# Nanobody mutations at the surface of a uroporphyrinogen decarboxylase family protein

The target is a uroporphyrinogen decarboxylase family protein from Eubacterium callanderi.

Target sequence: MPWPQPLDTLSDQLRSFSGISKDIRRCPDKVIAACEALLPVCLKAGVNPASSRYNRTFIPLHMAPYMREKDFLKFYWPTFKAYVEGLNAAGAGANLFVEEDWSRYLDYLNELPENTLMVFEYGDPKEIKAKVGSRHIVSGLYPIGLLKSGTEQACIDKAKELIDIFAPDGGYIFGFDKAILRLNDINPANLKAVFNFVHEYGIY

Starting nanobody binder, numbered sequentially along its chain: DVQLQESGGGLVQAGGSLRLSCAASGSVDDFLIMGWWRQAPGKEREFVARITSDGDTYLADSVKGRFTISIDSAENTLALQMNRLKPEDTAVYYCFAFDSRSYWGQGTQVTVSS

The two are predicted to dock like this:
Amino acid sequence: MPWPQPLDTLSDQLRSFSGISKDIRRCPDKVIAACEALLPVCLKAGVNPASSRYNRTFIPLHMAPYMREKDFLKFYWPTFKAYVEGLNAAGAGANLFVEEDWSRYLDYLNELPENTLMVFEYGDPKEIKAKVGSRHIVSGLYPIGLLKSGTEQACIDKAKELIDIFAPDGGYIFGFDKAILRLNDINPANLKAVFNFVHEYGIY
Amino acid sequence: DVQLQESGGGLVQAGGSLRLSCAASGSVDDFLIMGWWRQAPGKEREFVARITSDGDTYLADSVKGRFTISIDSAENTLALQMNRLKPEDTAVYYCFAFDSRSYWGQGTQVTVSS
């Protein structure tokens, strides 16, 4: 079962994003205390018996792109980092779904324990490779919208572009920017062409 | 500042048993997670076992069925009971604890001879 990190849990399940945005200004110490109180709850859920180095804990990341760096460092990062570190120390791995634009926070993501899986929805592939690619496992970024509206060659060219950027030195898993919820949301011929290309081109 | 100290390591024949202990300067009941990692010569540090504050345990596949992890609140220690030891269990064993920060012991050597 997915379990967000402490501030995202507070926002998603208790206060809403709008509420947290106000709380950061009005009662910052209460927000910090709430995240600290939520950390053990997140950890207990994340290190349950199904968690291991083979079954990474899925962590959706929501609020950070909408925060100023100063607020991210004060309210989001400390307990998020502690959560991933606790999972790692307990022998579990993290699988981060990095929603939206985290470009300005890539250096912080790189500080997380080695071999954290990071599935990106958005970002410049070369920048992501440069900042986190040597220490962590990167996936995502392939736009599923291209599978619906693109030509087969355009779909293959995009796959080749991403593989050429990420595959050198390892630590890359080919993947999409979003879940494919229905086959009608994509052209199946394009999907087949991309999978055939990826198998032939040889991902390492 | 929390300090962890391992004991109980040593030399043992294959098939034998050892019990490792980890003493904490604070109460073992205050940690969310405690556990053990090990590092064999020339290899990366490897997870062995963890126990959560509610008593749930998890052991790595390589030691499952042979090792048992437990907390003794009366003695304020974390323990690792290691049975049916194999030469590949030879390593420095590290205790760890986590409350929102990670704490690591200095390690204790376990050597399993053929």

Every structure and every effect on binding described here is predicted by computation, not measured.

## The binder's three CDR loops

Would L32P together with T52E hurt how this binder sticks to the target? Yes, the pair is predicted to hurt badly. In the starting design, our running best, binder L32 in CDR1 rests against target P40, and binder T52 in CDR2 grazes target V47. The variant has no reliable docked structure. Proline may distort the loop, or glutamate may put a charge too close to a nonpolar side chain, but the two effects cannot be separated.

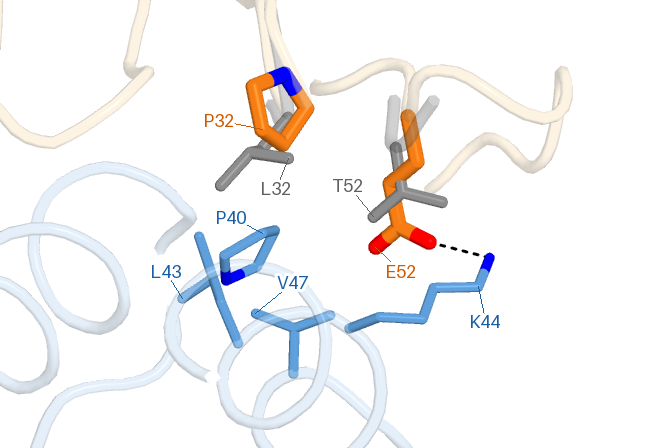
L32P and T52E near target P40, L43, K44 and V47, with old side chains in gray, new ones in orange and target residues in blue. These views use one predicted model apiece and draw its polar contacts as dashes; only those that persist from model to model count as bonds in the text.

Should I prioritize F98R when choosing which binders to make? No, predicted binding falls steeply. Binder F98 in CDR3 lies across target L43, A82, E85 and G86, a mostly nonpolar helical surface. With arginine there, the binder cannot be placed with confidence. Target E85 might look like a charge partner, but a long, charged side chain probably fits poorly among its neighbors.

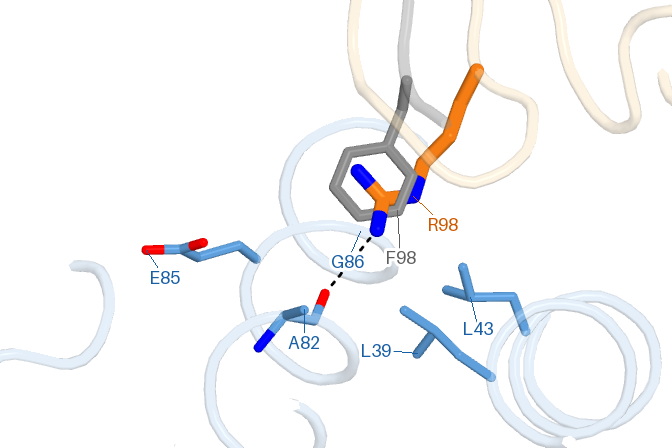
F98R beside target L39, L43, A82, E85 and G86.

Where does the L32Q and Y58F variant land relative to the running best? On par in predicted binding, so neither mutation is kept. Binder Q32 meets target P40 as leucine does. In CDR2, binder Y58 only skims target P49, S51 and S52, while F58 settles against P49 and S52. Unless the effects cancel, neither the leucine nor the tyrosine hydroxyl seems essential.

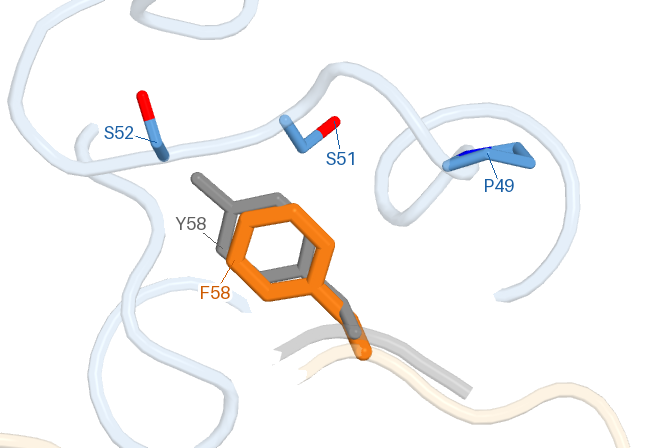
Y58F beside target P49, S51 and S52.

Can you tell me whether F98Q damages the interface? No, predicted binding holds about level, and the running best stands. Binder Q98 gives up the ring's contacts with target A82 and E85, keeps L43 and G86, and forms a hydrogen bond to the G86 backbone. Elsewhere, binder L32 reaches target K44, binder I33 reaches target V47, and binder R50 bonds to the backbone of target S51. These gains may offset the lost ring, and unlike arginine, glutamine brings no charge to bury.

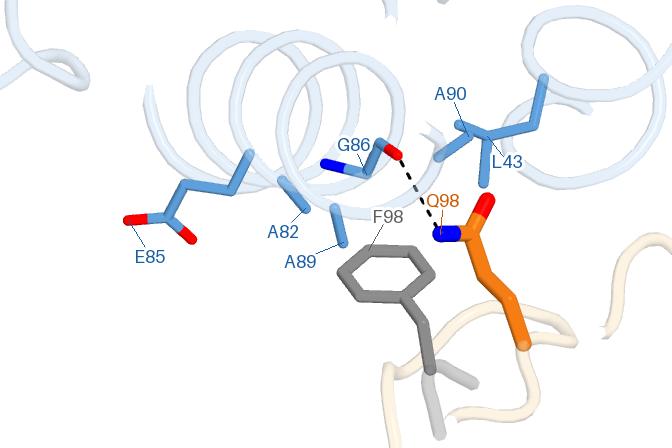
F98Q among target L43, A82, E85, G86, A89 and A90.

## CDR1 and CDR2 around target P40, V47 and A90

Would L32S with R50G weaken the binder's hold? Yes, the predicted loss is large. Binder L32 normally touches target P40, while binder R50 in CDR2 lies along target V47 and A90 and hydrogen-bonds to the backbones of N48 and A90. The variant yields no dependable binding arrangement. Both mutations remove side-chain bulk, and glycine may also loosen the backbone, so either could be responsible.

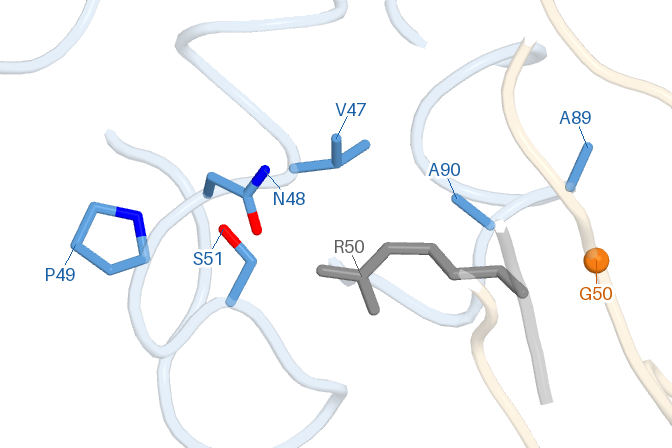
R50G near target V47, N48, P49, S51, A89 and A90.

Is I33S worth prioritizing? No, predicted binding falls. Binder I33 in CDR1 covers target G86 and A90, and with serine the complex becomes uncertain. Glycine and alanine leave a low, nonpolar stretch of helix, which a small polar side chain probably covers less well than isoleucine.

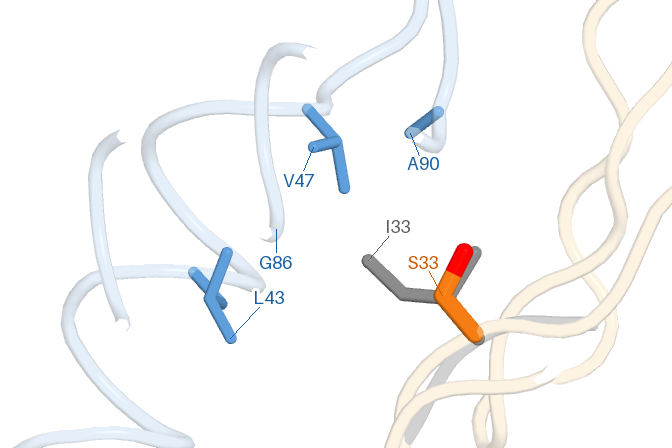
I33S overlaid on the running best's pose, with target L43, V47, G86 and A90.

Where does R50I with T52V land against the running best? Far below it in predicted binding. No trustworthy docking remains to compare with binder R50's contacts at target V47, N48 and A90, or binder T52's light touch on V47. Isoleucine's side chain cannot make arginine's hydrogen bonds, and valine removes threonine's hydroxyl. Lost polar interactions are a plausible cause, though neither mutation is tested alone.

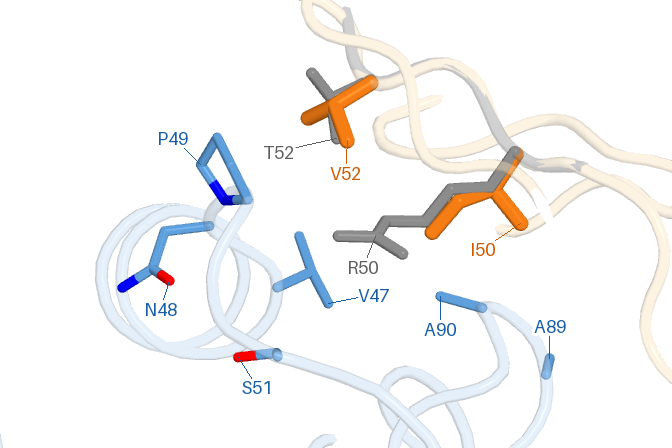
R50I and T52V overlaid on the running best's pose, with target V47, N48, P49, S51, A89 and A90.

Does R50K damage the interface? Yes, predicted binding suffers severely, and the binder's placement is again unresolved. Lysine keeps the positive charge but lacks arginine's flat, branched tip, which suits hydrogen bonding to the backbones of target N48 and A90. Charge alone is evidently not what this position needs.

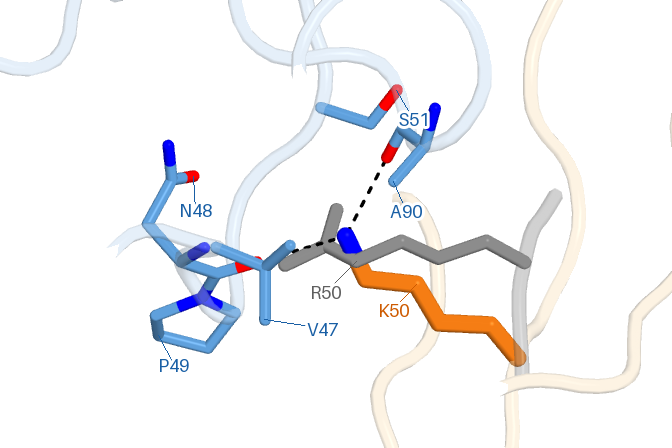
R50K near target V47, N48, P49, S51 and A90.

Would R50S hurt how the binder sticks? No, it is predicted to have little effect, and R50 stays. Binder S50 loses target V47 and N48 but still touches A90 and hydrogen-bonds to its backbone. Binder E44 also comes close to the like charge of target E114. Since serine is tolerated while lysine and the variants carrying glycine or isoleucine fare poorly, a well-placed hydrogen bond to target A90 may matter more than size or charge.

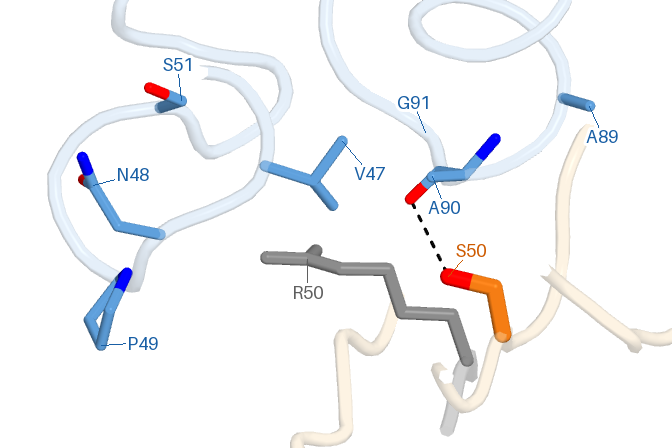
R50S near target V47, N48, P49, S51, A89, A90 and G91.

Should L32R be a priority? No, predicted binding drops. Leucine's contact with target P40 gives way to a complex that cannot be modelled confidently. Neutral glutamine was tolerated here alongside Y58F, so the trouble may be arginine's length or its positive charge near target K44.

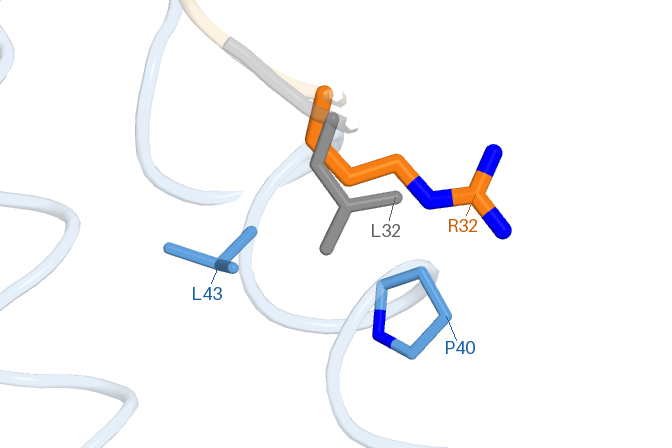
L32R beside target P40 and L43.

## The target helix at G86 and A89, and the neighboring loop

Where does F96M land relative to the running best? Far above it in predicted binding, and it becomes the new running best. Binder M96 in CDR3 sits against target A89, just as phenylalanine does. Binder F98 now reaches A89 too, while binder W37 in the framework loses its hydrogen bond to that residue's backbone. Flexible methionine may let the neighboring F98 ring settle better, but the contacts do not explain so large a gain.

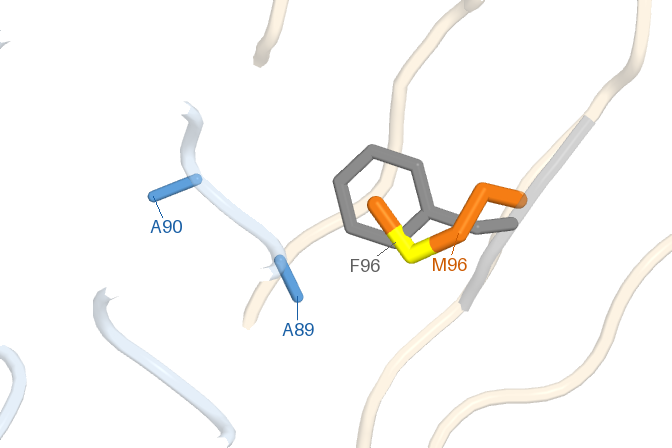
F96M beside target A89 and A90.

Does D56K with Y58F damage the interface? No, predicted binding is about unchanged, and the F96M design remains the running best. Binder D56 in CDR2 brushes target V47, N48 and P49, whereas K56 makes no consistent contact. The ring at binder position 58 trades target S52 for P49. That even a charge reversal passes suggests this edge of the interface contributes little.

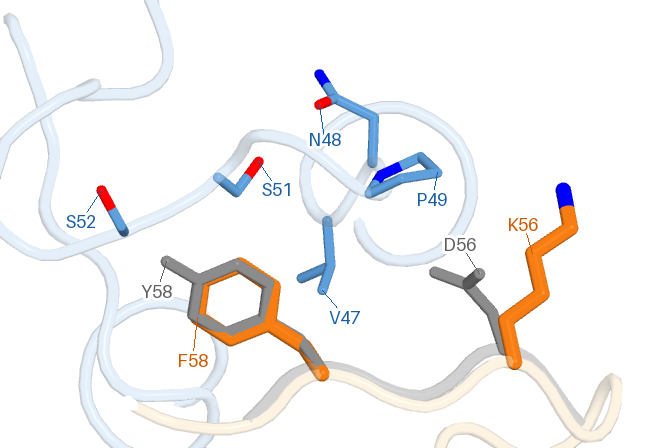
D56K and Y58F near target V47, N48, P49, S51 and S52.

Would I33L weaken the binder's hold? No, the prediction shows no real effect, so it is not adopted. Binder L33 touches target A89 and A90 in place of G86 and A90, and binder L32 picks up target L43. Set beside I33S, this suggests that position 33 needs nonpolar character more than one exact shape.

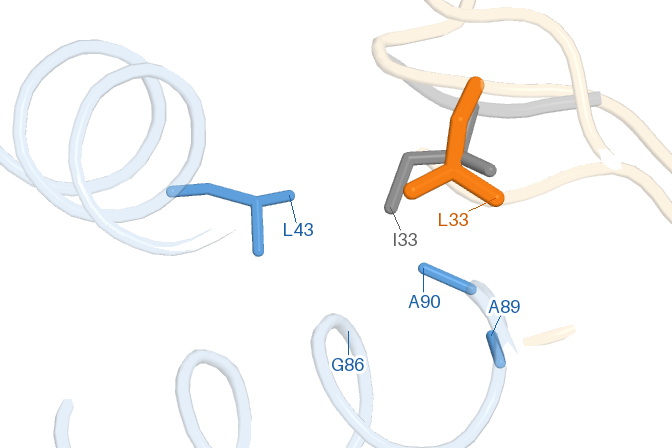
I33L beside target L43, G86, A89 and A90.

Should I prioritize I33V with F98V? Yes, predicted binding rises, and both join F96M in the running best. Binder V33 keeps target A90 and exchanges G86 for V47. Binder V98 keeps target L43 and G86 but lets go of A82, E85 and A89.

The binder also shifts on the target. Its L32 reaches target K44, its W37 regains the hydrogen bond to target A89's backbone, and its R50 gains contact with target S51 while no longer resting against A90. Smaller nonpolar side chains may let the binder seat more comfortably, though neither valine can be credited alone.

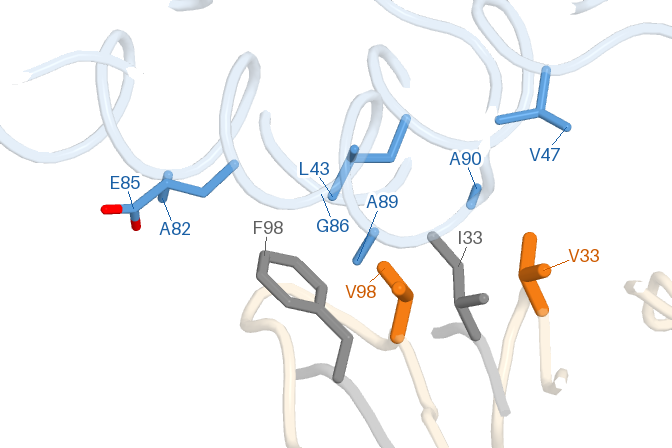
I33V and F98V among target L43, V47, A82, E85, G86, A89 and A90.

Where does M96F with S102T land relative to the running best? Above it in predicted binding, so both are kept. Binder F96 covers target A89 and A90, where methionine meets only A89. In CDR3, binder S102 only grazes target E85, G86 and A89, but T102 hydrogen-bonds to the G86 backbone. Binder R50 again rests against target A90, and binder V33 loses target V47.

This reverses the earlier helpful mutation at position 96. Perhaps the ring fits better once position 98 is small, or perhaps threonine supplies the gain; the pair does not tell us which.

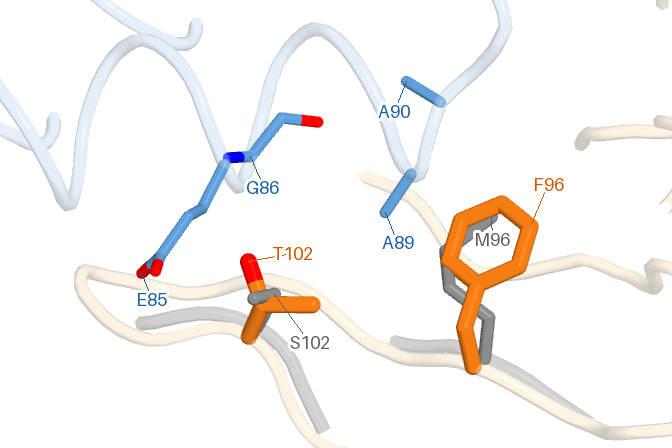
M96F and S102T beside target E85, G86, A89 and A90.

## What this target wants from a binder

The best design overall carries I33V, F98V and S102T, with F96 as it began. Its modelled interface is confident, and its predicted binding is far better than the starting design's.

Final sequence: DVQLQESGGGLVQAGGSLRLSCAASGSVDDFLVMGWWRQAPGKEREFVARITSDGDTYLADSVKGRFTISIDSAENTLALQMNRLKPEDTAVYYCFAVDSRTYWGQGTQVTVSS

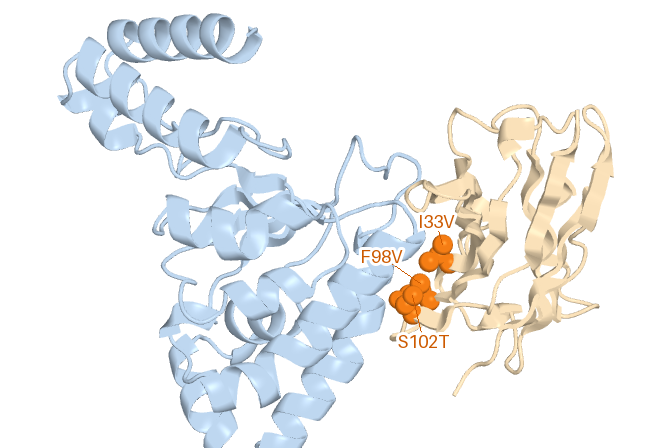
The whole final complex, with the target in pale blue, the binder in pale orange and side chains that differ from the start as orange spheres.

The predictions favor nonpolar cover over target L43, G86, A89 and A90. Binder V33, F96 and V98 provide it, alongside the untested framework residues W37, F47 and W104. Positions 96 and 98 are best chosen together: methionine is favored beside F98, while phenylalanine does well with V98 and T102.

They also favor hydrogen bonds to the target's backbone. In the final model, binder R50 bonds to target N48, S51 and A90, binder W37 to target A89, and binder T102 to target G86. Position 50 suits arginine and tolerates serine. At the rim, binder L32 lies against target P40, L43 and K44, and the untested binder D54 forms a salt bridge with K44. Binder positions 56 and 58 appear more forgiving.

The predictions argue against arginine at binder position 32 or 98, serine at 33 and lysine at 50. They also disfavor the pairs L32P with T52E, L32S with R50G, and R50I with T52V, without showing which member does the harm.